The target is phosphocarrier protein HPr from Clostridia.

Target sequence: MTETINVANIDKVHKNPIAELVQTACQFESHIDISSEGKNINAKSLMGIMAFGLRDGMSVTISAEGNDADKAVETIKKFLIGE

Starting binder, a nanobody numbered sequentially along the chain shown: QVQLQESGGGLVQAGGSLRLTCALSERTYGINDMGWFRQPPGKEREFVASLLVSDGSTHYTDSVKGRFTISRDNAENTLYLQMNSLKTEDTAVYYCAAWVLLGLRTGLSSLYWGQGTQVTVSS

Here is the predicted structure of the unmutated complex.
Amino acid sequence: MTETINVANIDKVHKNPIAELVQTACQFESHIDISSEGKNINAKSLMGIMAFGLRDGMSVTISAEGNDADKAVETIKKFLIGE
Amino acid sequence: QVQLQESGGGLVQAGGSLRLTCALSERTYGINDMGWFRQPPGKEREFVASLLVSDGSTHYTDSVKGRFTISRDNAENTLYLQMNSLKTEDTAVYYCAAWVLLGLRTGLSSLYWGQGTQVTVSS
């Protein structure tokens, strides 16, 4: 399951967006990757997400594989677009 | 409390190798991921490498890919950074870090840092 989105309102909507994103990803069984600009990281890694440099307007691709992959991608997408 | 102690730093010539070791406290539960950061002289701390505990996956900053390898010894609760083909630009204080996630539903987490170990690469 794969979706590409533009990051929006990441700092406005979330108090601690990096930690919250990673904690959210950790709730899913699926393997979840986030990629942009040739970088690919496991969404369950805090230090990887810290290094990724998420910012509004950034185009990122979310991919997941596993039994809950569809829900995982949908949930992470909503997080990153400020919903 | 999580306690992190780095070792293995020192002075090395360009092209050389060093292996950094980070010892974690014996009763450290809930570690989600671990990693290495570095602070070059006069610069801010920057990411080097990370390792996710759940599946062993790793991530590296571009400048160290193919030269540095992060690894973990679960039995000894120890994180390593093997640094090969060292360059003068790798000169920095290297910090071990661990992110402890105590509860997914509660959101309780803490990022712990070691004291740092100096790596100096001479030309």

All structures, contacts and binding outcomes here come from a structure prediction model; no assay has measured any of them.

## Design 1: A97→R + L111→W

The baseline is the starting binder, and both mutations fall in its CDR3. A97 is a small residue resting against the target's M47. L111 sits near the target's L46 and M47 but makes only slight contact with either. The design puts a long, positively charged side chain at 97 and a large aromatic one at 111.

The predicted grip of the A97→R + L111→W variant on the target loosens greatly. The baseline stays as it was. Neither new side chain is placed with confidence, so there are no reliable new contacts to read. A likely problem is R97, which brings charge and bulk to a spot where alanine meets a greasy methionine, but this design alone can't separate the two mutations.

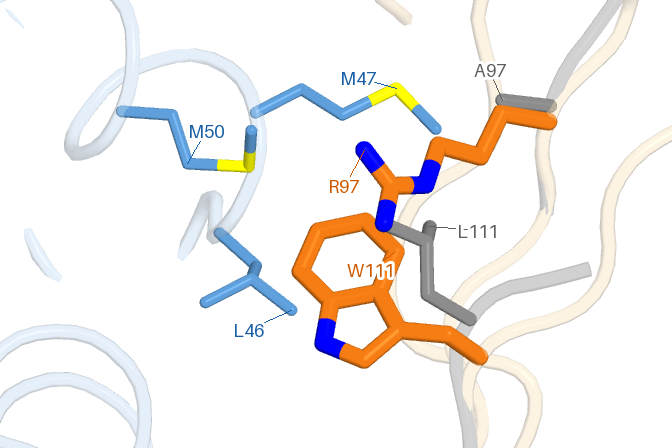
A97→R and L111→W in close-up, with the old side chains in gray, the new ones in orange and the target's L46, M47 and M50 in blue. The close-ups each come from a single predicted structure, whose polar contacts are dashed; the text counts only contacts that most of the models share.

## Design 2: D33→G + W99→F

D33, in CDR1, does several jobs at once. Its side chain hydrogen-bonds to the target's S45 and to the backbone of L46 and M47, and it also lies against all three residues. W99, in CDR3, covers the target's V22, Q23 and L46. Here the acid becomes glycine, which has no side chain, and the tryptophan becomes the smaller phenylalanine.

With D33→G + W99→F introduced, the predicted affinity of the binder for the target falls. Neither mutation is kept. The model is unsure where F99 sits, and the region around G33 is equally unclear. Glycine can't replace the aspartate's side-chain hydrogen bonds, which probably accounts for part of the loss. The share due to W99→F is unknown.

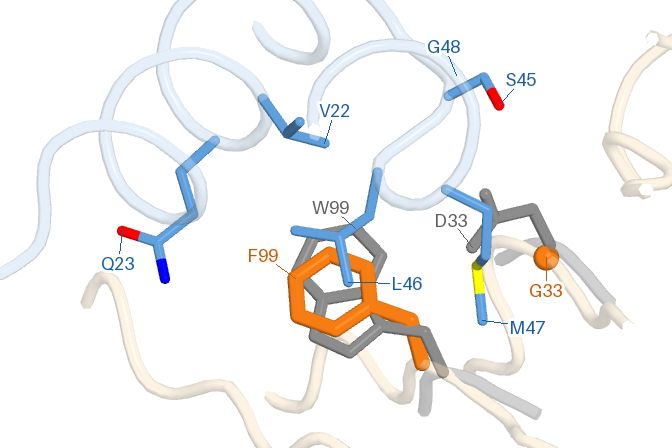
D33→G and W99→F in close-up, with the target's V22, Q23, S45, L46, M47 and G48.

## Design 3: N32→D + L104→Q

N32, in CDR1, lies at the edge of the contact near the target's C26 and K44. L104, in CDR3, packs its hydrophobic side chain against C26. The design gives position 32 a negative charge and position 104 a polar amide.

If this binder is edited by N32→D + L104→Q, it is predicted to bind the target less strongly. The baseline is unchanged. Both new side chains lack a dependable position in the model. Swapping a hydrophobic leucine for polar glutamine plausibly weakens the packing on C26, though the pair is not separated here.

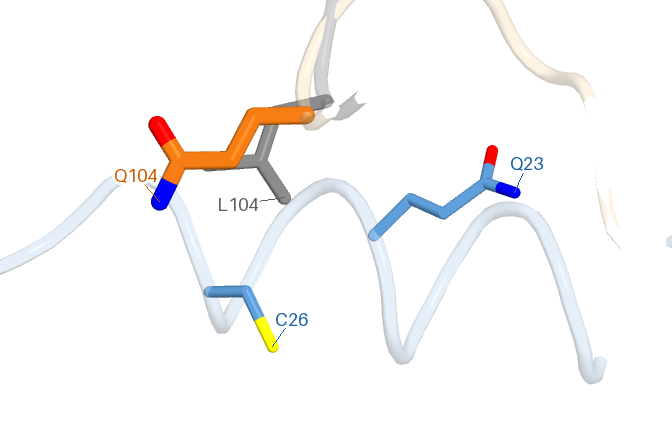
L104→Q in close-up, beside the target's Q23 and C26.

## Design 4: S109→Y

S109 is a small CDR3 residue that just reaches the target's Q23. The single mutation replaces it with tyrosine, which is much larger and aromatic.

Engineered into the running best, the S109→Y mutation is expected to loosen binding to the target. It is dropped. Y109 does gain a contact, lying against Q23 where the serine only grazed it. The extra contact evidently doesn't pay for itself in the prediction; the bulk of the ring may disturb the loop around it.

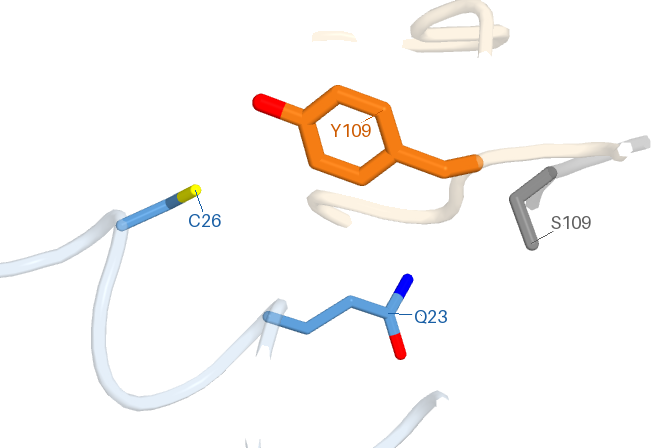
S109→Y in close-up, with the target's Q23 and C26.

## Design 5: L101→S

L101, in CDR3, packs against the target's Q23. Serine is shorter and polar, and this is the only mutation in the design.

Following L101→S, this binder is predicted to bind the target less tightly. Leucine stays at 101. S101 has no confidently modelled position. The simplest inference is that serine is too small to fill the leucine's place against Q23.

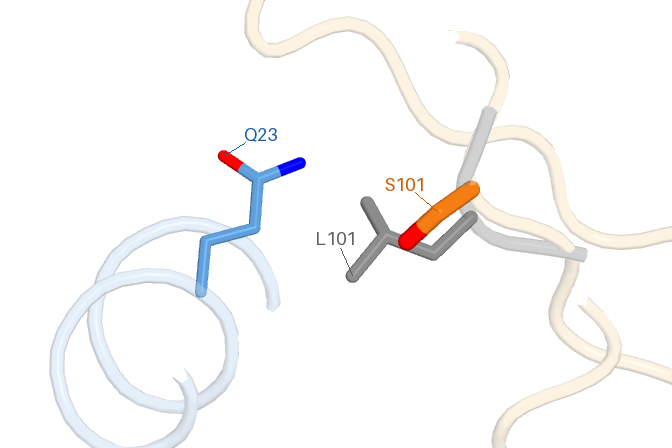
L101→S in close-up, with the target's Q23.

## Design 6: M34→L + W99→L

M34, in CDR1, comes close to the target's M47 without much contact. W99 is still the tryptophan that covers V22, Q23 and L46. Both positions become leucine, which makes a modest change at 34 and a large cut in size at 99.

According to the structural model, M34→L + W99→L decreases binding to the target. Neither leucine is carried forward. Both are poorly resolved in the prediction. L99 offers less surface than the tryptophan, which may cost contact with V22, Q23 and L46, but M34→L could also contribute.

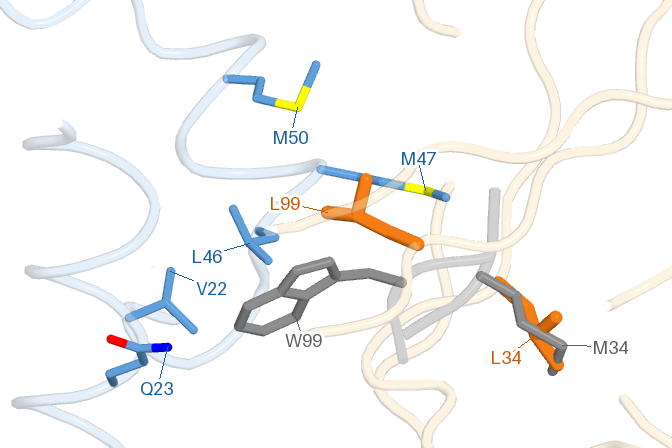
M34→L and W99→L in close-up, with the target's V22, Q23, L46, M47 and M50.

## Design 7: S109→T + L111→W

Both positions have been seen before, now in a new combination. S109 just reaches Q23, and L111 makes slight contact with L46 and M47. Threonine adds one methyl group at 109, and tryptophan adds a large aromatic surface at 111.

The predicted grip of the S109→T + L111→W variant on the target tightens. Both mutations are carried forward, and this design becomes the baseline. W111 now packs on L46, M47 and M50, while T109 touches Q23 as lightly as the serine did. Some contacts disappear: A97 no longer packs on M47, W99 no longer packs on Q23, and the backbone hydrogen bond from G107 to Q23 is gone. The broad hydrophobic face of W111 probably outweighs these losses, though the pair is tested only together.

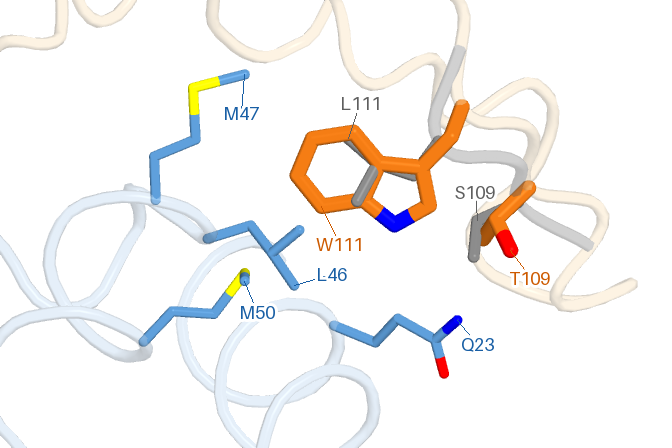
S109→T and L111→W in close-up, with the target's Q23, L46, M47 and M50.

## Design 8: A97→L + L104→N

In the new baseline, A97 only skims M47, and L104 still packs on C26. The design enlarges the hydrophobic residue at 97 and puts a short polar amide at 104.

With A97→L + L104→N introduced, the predicted affinity of the binder for the target falls sharply. The baseline stays in place. Neither new side chain is modelled with confidence. Asparagine is a poor match for the hydrophobic contact on C26, and this may explain some of the drop; the effect of L97 can't be told apart from it.

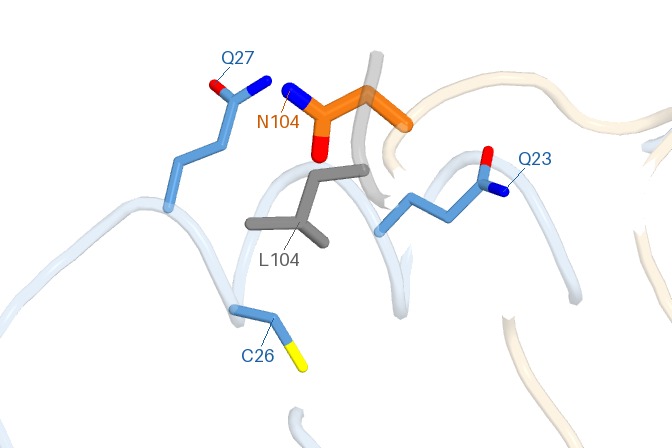
L104→N in close-up, with the target's Q23, C26 and Q27.

## Design 9: M34→Q + G35→A

These neighbors in CDR1 both lie near the target's M47, with little direct contact. Glutamine brings a polar group to 34, and alanine adds a methyl group to the bare glycine at 35.

If this binder is edited by M34→Q + G35→A, it is predicted to bind the target far less strongly. Neither mutation is retained. The model gives no trustworthy position for either residue. The original contacts are too slight to explain so large a loss, so the cause may lie in the fold of the binder itself.

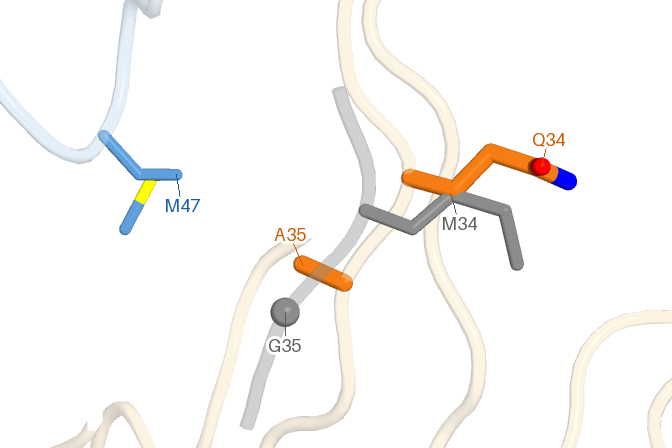
M34→Q and G35→A in close-up, with the target's M47.

## Design 10: N32→H + D33→E

In the baseline, the side chain of N32 hydrogen-bonds to the backbone of the target's K44. D33 keeps its full set of contacts: hydrogen bonds to S45 and to the backbone of L46 and M47, plus packing on all three. Histidine brings a ring to 32. Glutamate keeps the negative charge at 33 on a slightly longer side chain.

Engineered into the running best, the N32→H + D33→E mutations are expected to tighten binding to the target. Both are kept, and the design is the new baseline. H32 holds the bond to the K44 backbone and also packs on V22. E33 preserves every hydrogen bond of the aspartate, losing only the packing on L46. Elsewhere, L52 gives up its packing on N42 and S45. The added contact from the histidine ring may help, but the two mutations are not tested apart.

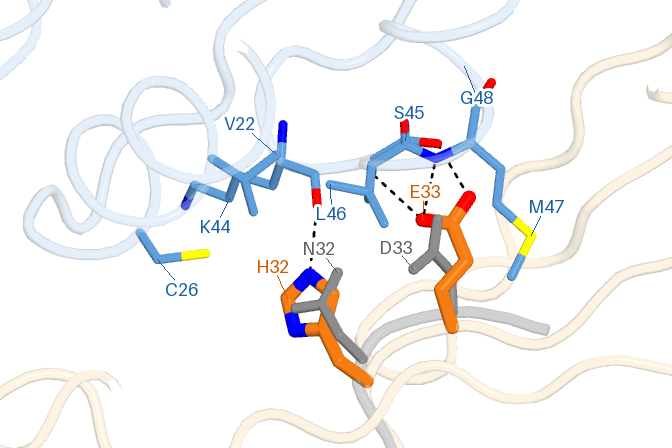
N32→H and D33→E in close-up, with the target's V22, C26, K44, S45, L46, M47 and G48.

## Design 11: L52→T + G107→P

L52, in CDR2, packs on the target's K44. G107, in CDR3, lies beside Q23 with only slight contact. The design puts a smaller, more polar residue at 52 and a rigid proline at 107.

Following L52→T + G107→P, this binder is predicted to bind the target much less tightly. The baseline does not change. Neither replacement has a clear position in the model. Proline restricts the backbone where glycine leaves it free, so it may force the CDR3 loop out of shape, although L52→T may share the blame.

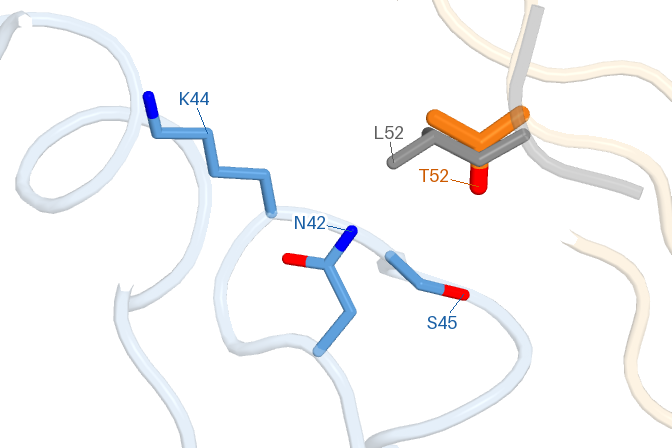
L52→T in close-up, with the target's N42, K44 and S45.

## Design 12: W99→L

W99 now packs on the target's V22 and L46. This design makes the cut from tryptophan to leucine on its own, against a baseline that already carries H32, E33, T109 and W111.

According to the structural model, W99→L increases binding to the target. The mutation is carried forward, giving a new baseline. L99 keeps the packing on L46 and loses V22. Nearby, the backbones of G103 and T106 form hydrogen bonds to Q23, and the side chain of T106 adds another, while L104 lets go of C26. A smaller side chain may allow the loop to settle against Q23. The same substitution is on the losing side in Design 6, but there it comes with M34→L and in a different baseline, so the source of the difference is open.

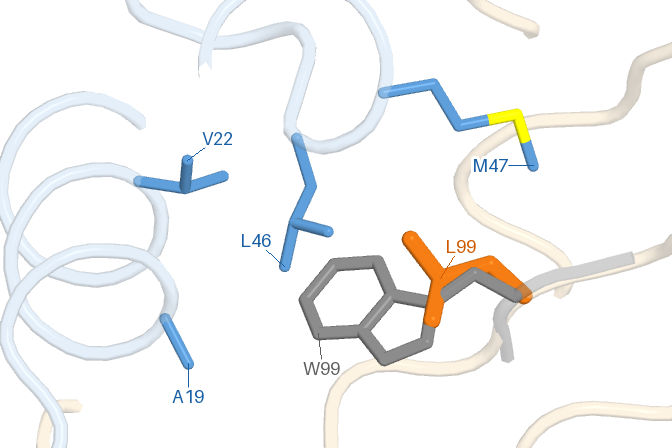
W99→L in close-up, with the target's A19, V22, L46 and M47.

## Design 13: E33→R + S50→V

E33 hydrogen-bonds to S45 and to the backbone of L46 and M47, and packs on S45 and M47. S50, in CDR2, packs on M47. Arginine reverses the charge at 33, and valine replaces the small polar serine at 50 with a hydrophobic residue.

The predicted grip of the E33→R + S50→V variant on the target loosens greatly. Both mutations are discarded. Neither side chain is confidently placed. The likeliest reason is the loss of the acid, since arginine can't make the same hydrogen bonds as glutamate, but the effect of V50 remains unknown.

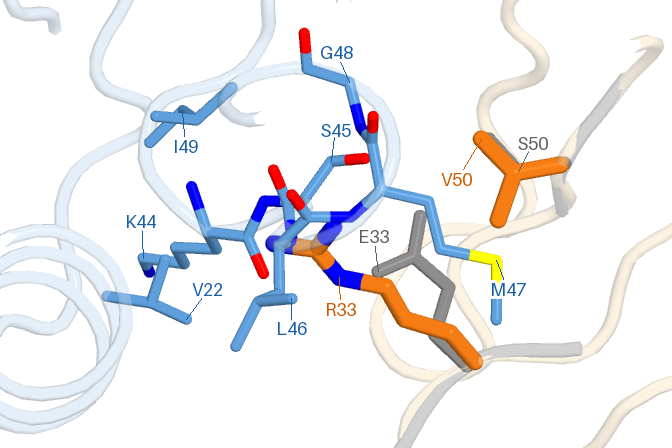
E33→R and S50→V in close-up, laid onto the earlier design's pose, with the target's V22, K44, S45, L46, M47, G48 and I49.

## Design 14: D55→Y + G107→T

D55, in CDR2, hydrogen-bonds to the target's N42 through its side chain. G107 contributes a backbone hydrogen bond to Q23. The design places a large aromatic residue at 55 and a branched, polar one at 107.

With D55→Y + G107→T introduced, the predicted affinity of the binder for the target falls steeply. The baseline remains. Y55 packs on K44 instead of bonding to N42, and T107 packs on N16, A19 and E20 instead of bonding to Q23. L52 picks up S45, but L101 loses its packing on Q23 and T106 loses its side-chain bond there. The new packing apparently doesn't compensate for the lost hydrogen bonds.

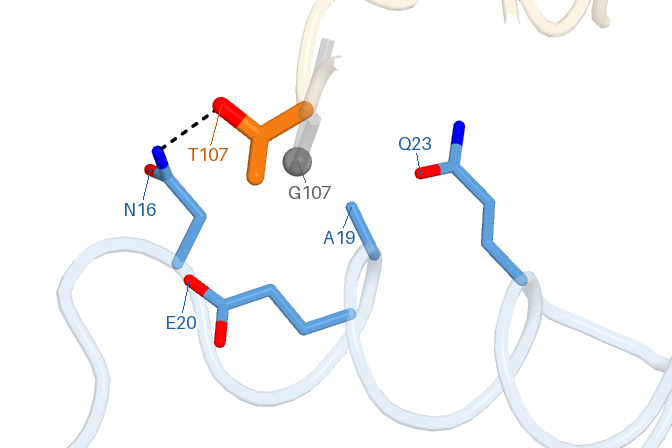
G107→T in close-up, with the target's N16, A19, E20 and Q23.

## Design 15: L101→I

L101 packs on Q23, as it does at the start. Isoleucine has the same number of atoms and the same hydrophobic character, but it branches closer to the backbone.

If this binder is edited by L101→I, it is predicted to bind the target less strongly. Leucine stays. I101 packs on Q23 and adds V22, so the listed contacts don't explain the loss. The different branching may suit the loop less well.

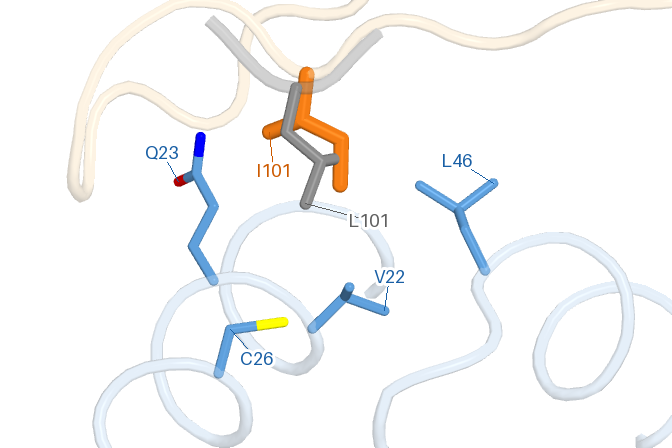
L101→I in close-up, with the target's V22, Q23, C26 and L46.

## Design 16: W111→L

W111 packs on L46, M47 and M50. This single mutation returns the position to the leucine of the starting binder, with everything else in the baseline intact.

Engineered into the running best, the W111→L mutation is expected to loosen binding to the target severely. Tryptophan is retained. L111 only brushes M47, and T106 loses its side-chain hydrogen bond to Q23. Leucine is probably too small to cover the three hydrophobic residues that the indole ring reaches. This test isolates the value of W111 in the current baseline.

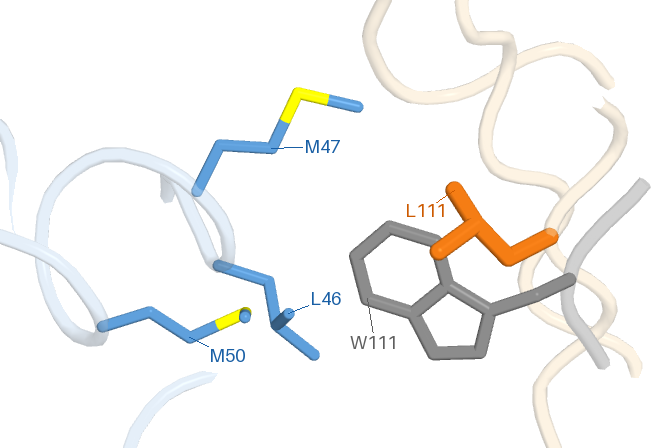
W111→L in close-up, with the target's L46, M47 and M50.

## Design 17: L52→F + L104→I

L52 packs on K44. L104 now contributes a backbone hydrogen bond to the target's Q27. Phenylalanine adds an aromatic ring at 52, and isoleucine changes the side-chain branching at 104.

Following L52→F + L104→I, this binder is predicted to bind the target far less tightly. Neither mutation is carried forward. F52 still packs on K44, but I104 loses the bond to Q27 and only grazes Q23. L101, T106 and G107 also lose contacts with Q23. The damage shows mostly in CDR3, which points toward L104→I, without clearing L52→F.

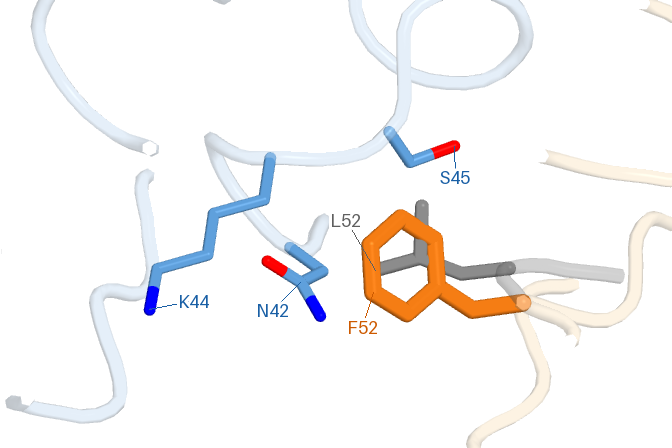
L52→F in close-up, with the target's N42, K44 and S45.

## Design 18: S50→A + L102→S

S50 packs on M47, and the backbone of L102 hydrogen-bonds to Q23. Alanine removes the hydroxyl at 50, and serine replaces a hydrophobic side chain with a small polar one at 102.

According to the structural model, S50→A + L102→S decreases binding to the target. The baseline stands. A50 still packs on M47. S102 keeps only a faint contact with Q23, its backbone bond gone, and T106 loses its side-chain bond to the same residue. The weaker hold on Q23 is a plausible reason, with L102→S the more likely source.

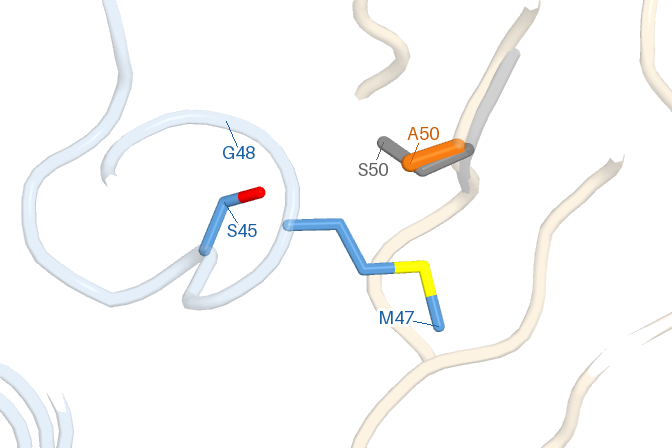
S50→A in close-up, with the target's S45, M47 and G48.

## The final design

The best design is the one from Design 12. It carries N32→H, D33→E, W99→L, S109→T and L111→W, and is predicted to bind far more strongly than the starting binder.

Final binder sequence: QVQLQESGGGLVQAGGSLRLTCALSERTYGIHEMGWFRQPPGKEREFVASLLVSDGSTHYTDSVKGRFTISRDNAENTLYLQMNSLKTEDTAVYYCAALVLLGLRTGLTSWYWGQGTQVTVSS

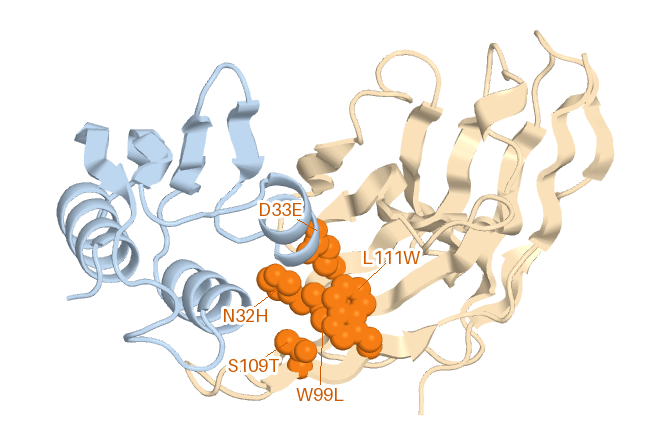
The whole final complex, with the target in pale blue, the binder in pale orange and the side chains that differ from the start as orange spheres.

## What this target wants from a binder

The predictions favor a large aromatic side chain at 111, lying over the target's L46, M47 and M50. This is the best-supported lesson, because returning W111 to leucine alone costs a great deal. Position 33 favors an acid that can bond to S45 and the backbone of L46 and M47: glycine and arginine both lose there, though each comes with a second mutation. Histidine at 32 looks useful for K44 and V22, but it is tested only alongside E33.

Around Q23, the predictions favor a CDR3 loop that brings its own backbone close enough to hydrogen-bond. Leucine is best at 101, where serine and isoleucine each lose alone. Leucine at 104 and glycine at 107 also look worth keeping, since every replacement tried there loses, always in a pair. At 99, leucine wins in the later baseline, so its value may depend on the surrounding residues. Tyrosine at 109 is best avoided; threonine is acceptable, with its own contribution unproven.

In CDR2, L52 against K44 and D55 bonded to N42 are the safer choices, again on paired evidence. A97 is best left small, as both arginine and leucine appear in designs that lose heavily. In general, the predictions warn against trading a hydrogen bond for extra packing, and against judging a mutation by its count of new contacts: Y109 and I101 both gain contact and still lose.